Client: The target is an intracellular sulfur oxidation protein of the DsrE/DsrF family, from Alcaligenes. Its sequence is: MSTRVLLHAPTPDALERARSNARNLLKDIPDAQIRIIVNAQAVKTCIQGAEDECDTYTYLCPNTLRNQALQAPERFQTLGQGAITALVQLQAENWLYIRA

The starting design is a 67-residue minibinder: MKPPTKEEIMAYFDEEEADAGEDIAEAISKIESEEDYREFLENLAKIYADDNPGFYRFLLELLAELE

Folding the sequences together gives this model.
Amino acid sequence: MSTRVLLHAPTPDALERARSNARNLLKDIPDAQIRIIVNAQAVKTCIQGAEDECDTYTYLCPNTLRNQALQAPERFQTLGQGAITALVQLQAENWLYIRA
Amino acid sequence: MKPPTKEEIMAYFDEEEADAGEDIAEAISKIESEEDYREFLENLAKIYADDNPGFYRFLLELLAELE
């Protein structure tokens, strides 16, 4: 059974920590499945900042995007529901929750 | 079961985190069983134990009412 980890980034500082944590985790556990879940203040910073290698497994809250009139670049995933709902449901599917 | 209203939930979230409160309220409105409601509250509490102690305590009160 592979390691499945959610890194929750609701702030710009948490986003930077989540990216660092994800890189370190993949170095130590190369077959880990990681999702960086971004909502609130971190969404604008995430899409307006420089591209990051973690972008391919970074998931943005659609409610935050709509509330701030933002459109996500194609390199990101957009969650099919609000970020908190997704975090709760993924925990029920045995994803480990880590607040970055 | 007697889920909280959107207004009761939003009281715990400021403007910067309003999207989280809205997400939670919408999710709760779609839950149809007490078992799913309990599981949702338990997993939601893990998110807020440190980040929002007031909301965490509110969630624990809701869970206690299901006993």

How does it sit on the target?

Consultant: Every structure and binding effect here is inferred by computation, not measured. On the binder's second helix, Asp19 hydrogen-bonds to the target's Thr64 and Ala40 backbone, and Asp23 to the target's Asn63 and neighbors. The binder's Ala20 and Ile24 rest against target Ile84. On the third helix, Phe40, Asn43 and Leu44 surround target Val88, and Ile47 meets target Leu87 and Tyr97. In the following loop, Asp51 forms a salt bridge with target Arg99.

Client: Each trial mutates the best binder so far, the baseline. True or false: Lys46Gly strengthens binding.

Consultant: False; predicted binding gets much weaker. Lys46, on the third helix, only grazes the target's Gln91 and Tyr97. Glycine makes no lasting contact, and the backbone of binder Asn43 loses its hydrogen bond to Gln91. Flexible glycine may loosen the helix.

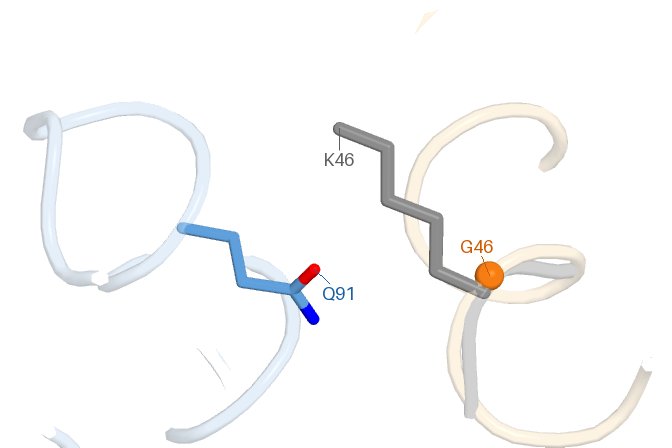
Lys46Gly near target Gln91, with the old side chain in gray, the new in orange and target residues in blue. In every panel, a dashed line is a polar contact in that particular model; the text goes by what most predictions agree on, which may be fewer bonds.

Client: Does Asp23His/Ile24Thr/Asn43Leu outperform the baseline?

Consultant: No, it is predicted to underperform badly. The original residues engage the target's Asn63, Ile84, Val88 and Gln91, among others. The variant cannot be placed reliably, so its contacts are unknown, and no single mutation can be blamed.

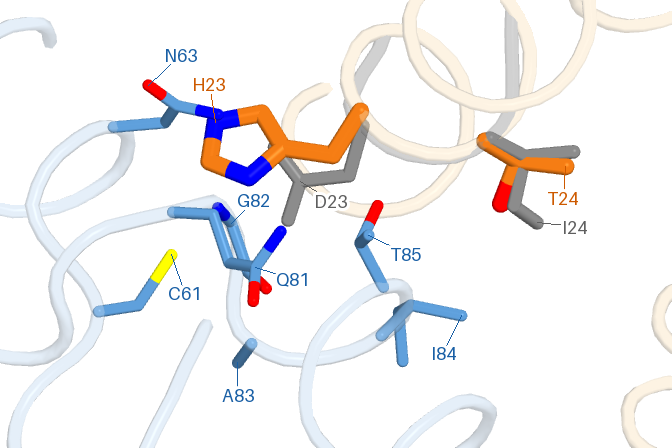
Asp23His and Ile24Thr laid onto the earlier design's pose, near target Asn63, Ile84 and Thr85.

Client: Does Ala27Ser/Glu39Leu/Phe40Leu improve complementarity at the interface?

Consultant: No, modelled binding worsens sharply. In the baseline, Ala27 lies against target Thr85, Glu39 brushes target Ala92, and Phe40 covers target Val88. Losing the aromatic ring could matter, but the variant's position is too uncertain to tell.

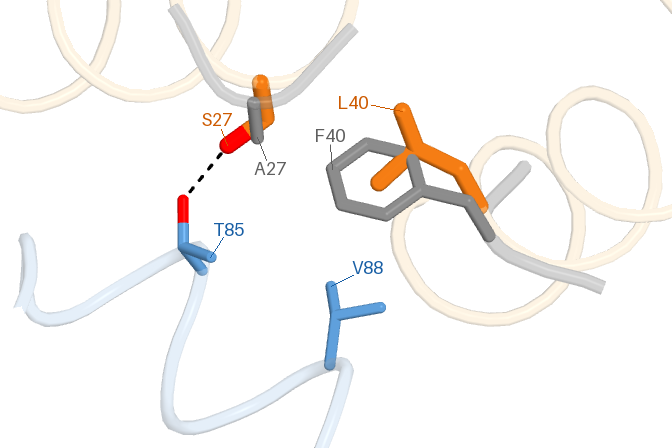
Ala27Ser and Phe40Leu beside target Thr85 and Val88.

Client: True or false: Asp19Ser/Ile24Leu/Asn43Asp strengthens binding.

Consultant: False; predicted binding gets weaker. Leu24 and Asp43 keep their predecessors' contacts, but Ser19 gives up the hydrogen bonds to the target's Ala40 and Thr64 and merely leans on Asn63. Nearby binder residues also lose packing. That suggests position 19, without isolating it.

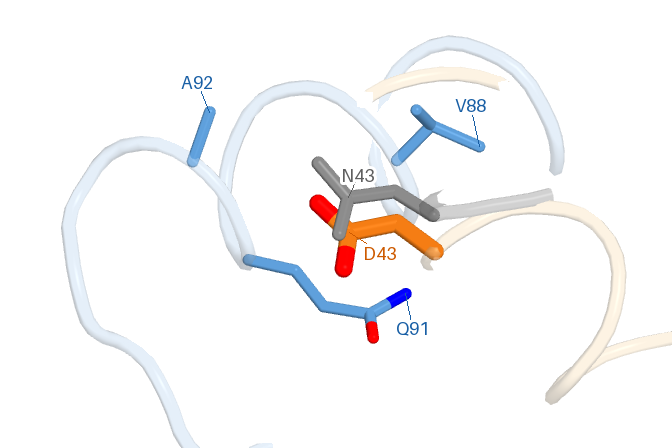
Asn43Asp with target Val88, Gln91 and Ala92.

Client: Does Asp19Glu outperform the baseline?

Consultant: Yes, it is predicted to bind better, and it becomes the baseline. Glutamate leaves the target's Ala40, lies along Asn63 and Thr64, and hydrogen-bonds to both Thr64 and Asn67. Its extra methylene probably lets the carboxylate reach more donors on that target helix. Elsewhere, some contacts form and others lapse.

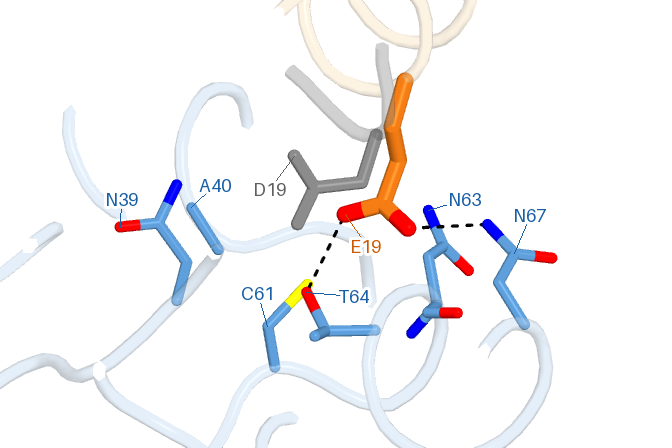
Asp19Glu among target Ala40, Asn63, Thr64 and Asn67.

Client: Does Asp14Ser/Ile24Val improve the fit?

Consultant: No, computed binding worsens. Loop position 14 has no stable target contact either way, while valine, a carbon smaller than isoleucine, only skims target Ile84. The cost could come from thinner packing or from the altered loop.

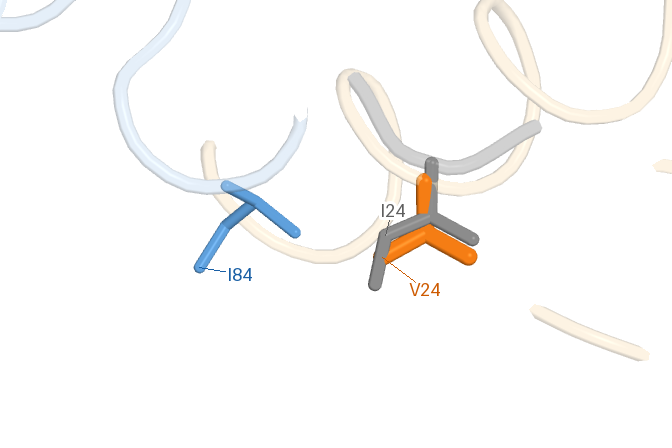
Ile24Val next to target Ile84.

Client: True or false: Glu19Ser strengthens binding.

Consultant: False; predicted binding gets far weaker. Glutamate's hydrogen bonds to the target's Thr64 and Asn67 vanish, leaving a faint touch on Asn67. Serine is uncharged and seems too short to bridge the pair.

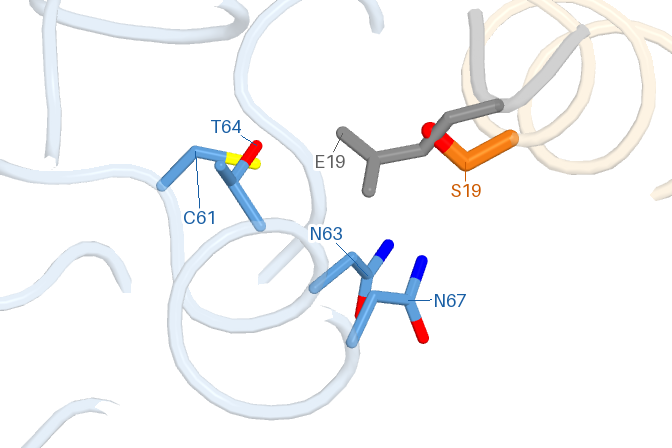
Glu19Ser with target Asn63, Thr64 and Asn67.

Client: Does Lys30Arg/Tyr48Phe outperform the baseline?

Consultant: No, they are predicted to perform alike, so the baseline stays. Neither residue at position 30 holds on to the target. Phe48, lacking tyrosine's hydroxyl, settles against target Ile84 where Tyr48 only brushes it, but the pair brings no clear gain.

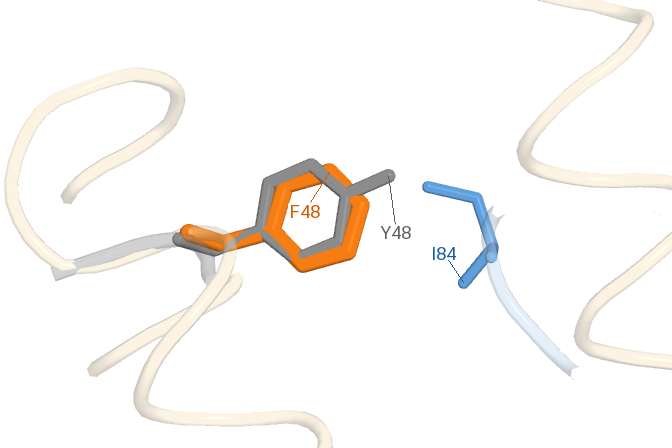
Tyr48Phe beside target Ile84.

Client: Does Ala20Ile/Asp23Glu/Lys46Arg improve complementarity?

Consultant: No, modelled binding worsens. Ile20 stays marginal, like the alanine. Glu23 keeps the bond to target Asn63 and adds others along Ala83 to Thr85, while Arg46 gains one to target Gln91. The contacts don't explain the loss, and they show that extra hydrogen bonds guarantee nothing.

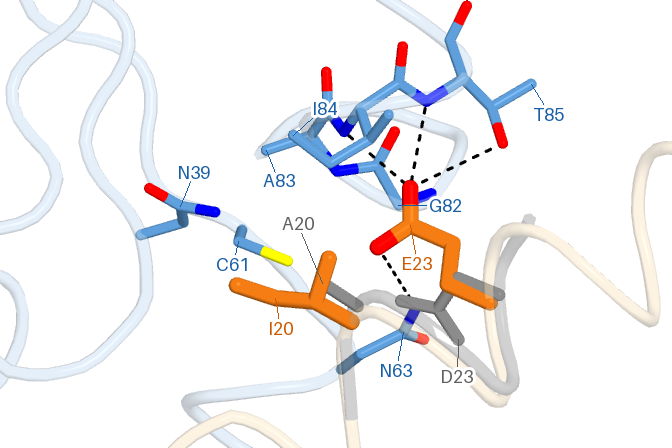
Asp23Glu and Ala20Ile near target Asn39, Asn63, Ile84 and Thr85.

Client: True or false: Asn43Leu/Tyr48Phe/Ala64Arg strengthens binding.

Consultant: True, predicted binding improves, and all three mutations carry forward. Leu43 keeps asparagine's contacts with the target's Val88 and Gln91 and takes over Ala92 from binder Glu39. Phe48 again meets target Ile84, and position 64, on the fourth helix, remains off the interface. Leucine plausibly suits this largely nonpolar patch, though the trial doesn't separate the three.

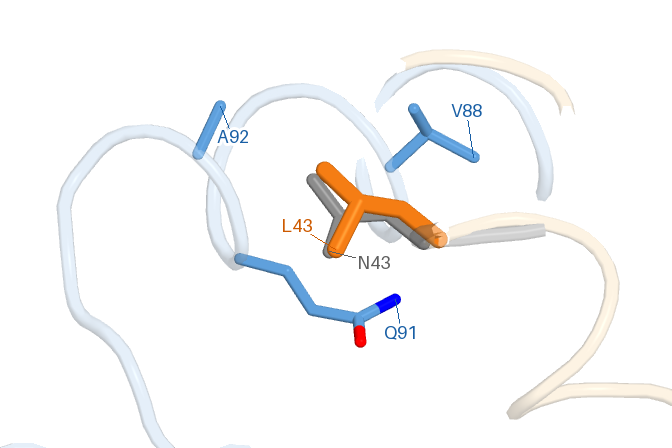
Asn43Leu with target Val88, Gln91 and Ala92.

Client: Does Ile24Thr outperform this baseline?

Consultant: No, their computed binding is about the same, and isoleucine stays. The smaller, polar threonine scarcely reaches target Ile84. Binder Asp23 picks up contact with that residue as binder Ile47 loses it. Close packing from position 24 appears dispensable here.

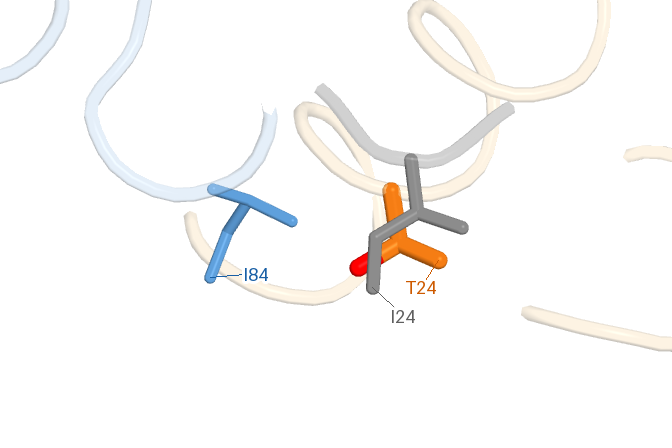
Ile24Thr next to target Ile84.

Client: Does Glu32Gly/Asp51Glu/Phe58Leu make a better-matched interface?

Consultant: No, predicted binding worsens greatly. Glu51 retains aspartate's salt bridge to target Arg99, and positions 32 and 58 have no persistent target contact before or after. The contacts offer no explanation; an effect on the binder's own fold is possible.

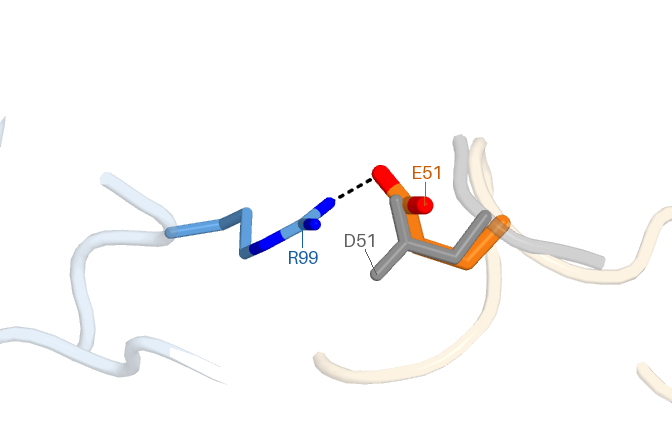
Asp51Glu with target Arg99.

Client: True or false: Phe40Ile/Lys46His strengthens binding.

Consultant: False; binding is expected to be much weaker. Ile40 still rests on target Val88, and His46 grazes target Gln91 and Tyr97 as lysine does. However, the backbone bond from binder position 43 to Gln91 disappears, as with Lys46Gly. Either mutation might shift how the third helix sits.

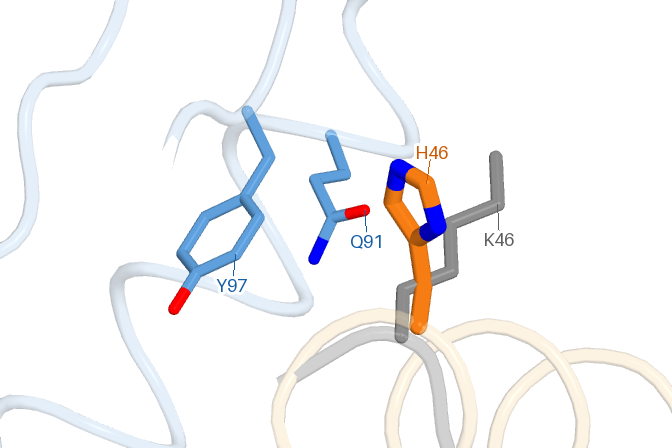
Lys46His near target Gln91 and Tyr97.

Client: Does Glu16Tyr/Glu19Asn outperform the baseline?

Consultant: No, it falls far short in the predictions. In the baseline, the backbone of loop residue Glu16 bonds to target Gln41, and Glu19 bonds to target Thr64 and Asn67. Neither replacement keeps a stable contact. Asparagine, shorter and neutral, probably cannot stand in for glutamate, though tyrosine may contribute.

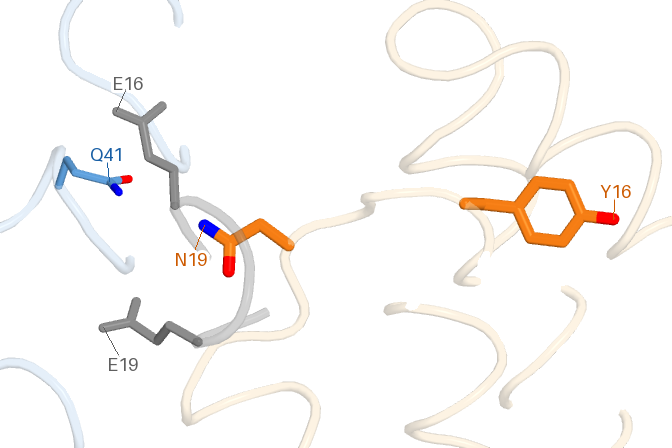
Glu19Asn and Glu16Tyr with target Gln41, the old binder laid onto the new pose.

Client: Does Glu19Gln improve complementarity?

Consultant: No, modelled binding worsens steeply. Glutamine still lies against target Asn63 but loses the hydrogen bonds to Thr64 and Asn67. Since it matches glutamate in length, reach alone seems insufficient. The site apparently prefers a charged carboxylate, whose two oxygens both accept hydrogen bonds.

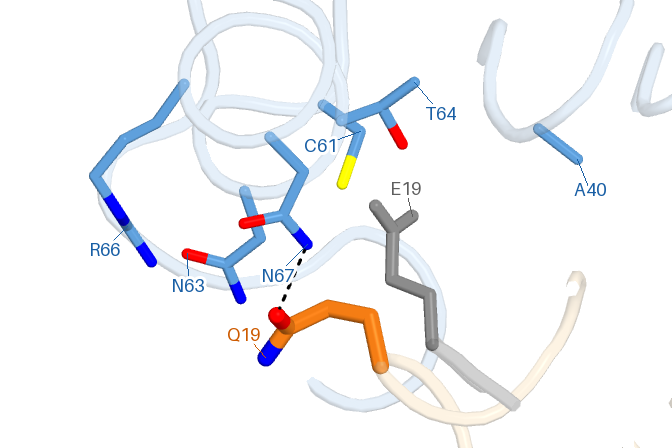
Glu19Gln among target Asn63, Thr64, Arg66 and Asn67.

Client: True or false: Ile24Val/Asp50Gln strengthens binding.

Consultant: True, predicted binding improves, and this becomes the baseline. Val24 eases away from target Ile84 while binder Asp23 moves against it. In the loop, Gln50 lightly touches target Arg99, where Asp50 has no regular contact. These small shifts don't clearly explain the gain. Ile24Val fares worse alongside Asp14Ser on an earlier baseline, which hints at Gln50, but neither mutation is tested alone.

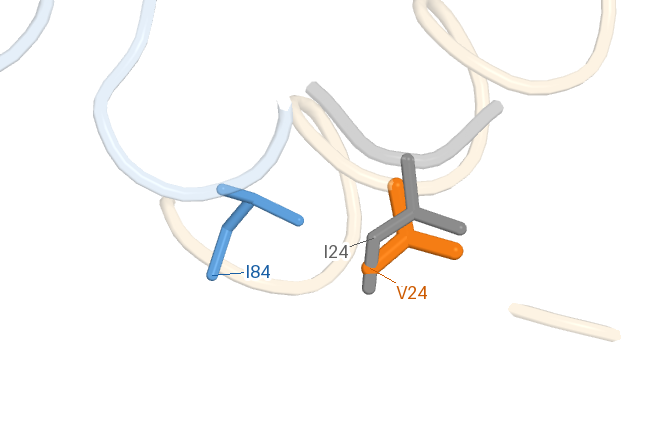
Ile24Val beside target Ile84.

Client: Does Leu44Ile outperform that baseline?

Consultant: No, it is predicted to underperform. Isoleucine keeps leucine's contact with target Val88 and adds Ile84, so lost contact is not the explanation. Its branch near the backbone may suit the third helix less well.

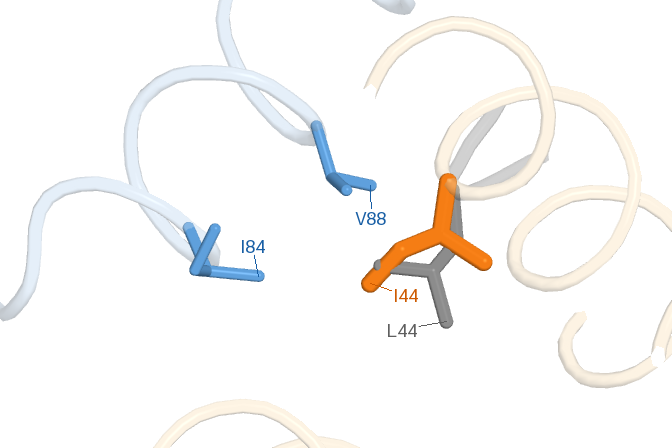
Leu44Ile with target Ile84 and Val88.

Client: Does Lys30Arg improve the fit to the target?

Consultant: No, computed binding is essentially unchanged, and lysine stays. One positive side chain replaces another on the second helix, and neither engages the target consistently.

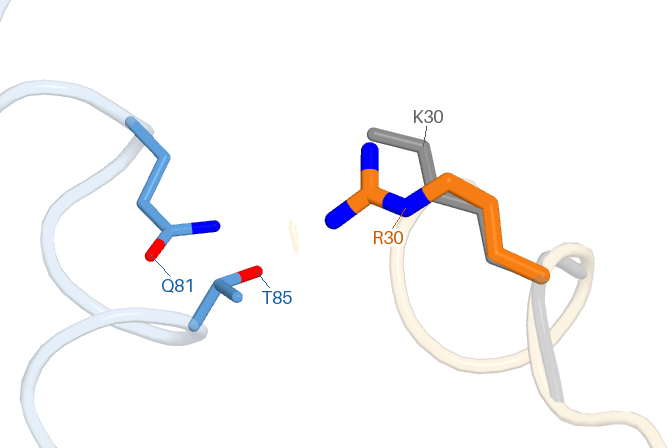
Lys30Arg with target Gln81 and Thr85.

Client: True or false: Ala18Arg/Lys30Arg/Lys46Gly strengthens binding.

Consultant: False; predicted binding gets far weaker. Positions 18 and 30 remain out of stable contact, and Gly46 keeps only a slight touch on target Tyr97. Binder Leu43 loses its backbone bond to target Gln91. This echoes Lys46Gly alone, making glycine the likeliest cause.

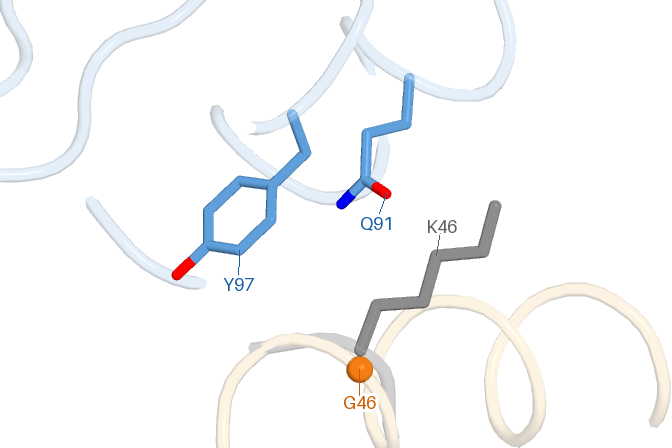
Lys46Gly near target Gln91 and Tyr97.

Client: Which design comes out best overall?

Consultant: The one carrying Asp19Glu/Ile24Val/Asn43Leu/Tyr48Phe/Asp50Gln/Ala64Arg, which has a confidently modelled interface and is predicted to bind far better than the start. Its sequence is: MKPPTKEEIMAYFDEEEAEAGEDVAEAISKIESEEDYREFLELLAKIFAQDNPGFYRFLLELLRELE

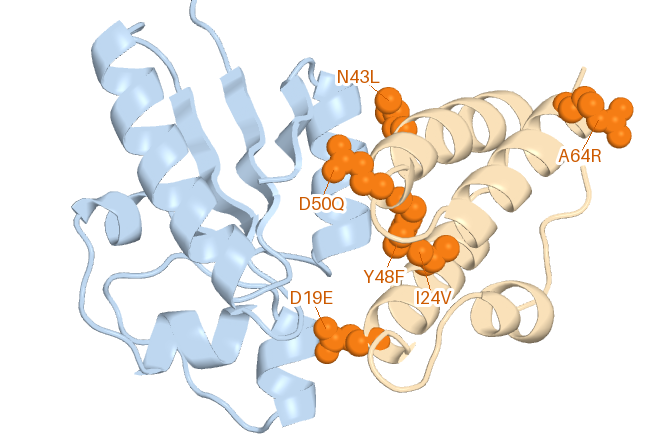
The whole final complex, with the target in pale blue, the binder in pale orange and side chains that differ from the start as orange spheres.

Client: So what does this target want from a binder?

Consultant: The predictions favor a nonpolar center flanked by acidic side chains. The clearest preference is glutamate at binder position 19, bonding to the target's Thr64 and Asn67. Aspartate does less well, and serine and glutamine far less, so both length and charge seem to count. Binder Asp23 holds target Asn63, and binder Asp51 pairs with target Arg99. Variants replacing either aspartate fare worse, though always with other mutations present.

In the center, the favored design puts hydrophobic residues along its third helix: Phe40, Leu43 and Leu44 around target Val88, Ile47 against target Leu87 and Tyr97, and Phe48 against target Ile84. Shape appears to matter too, since even isoleucine at position 44 weakens predicted binding. Binder position 24 can accept a smaller residue in some settings, and position 30 takes lysine or arginine.

The predictions also argue against treating a light contact as expendable. Binder Lys46 hardly meets the target, yet every variant with glycine or histidine there loses the backbone bond to target Gln91 and fares far worse. They favor keeping that lysine, and avoiding glycine at 46 and short or neutral residues at 19.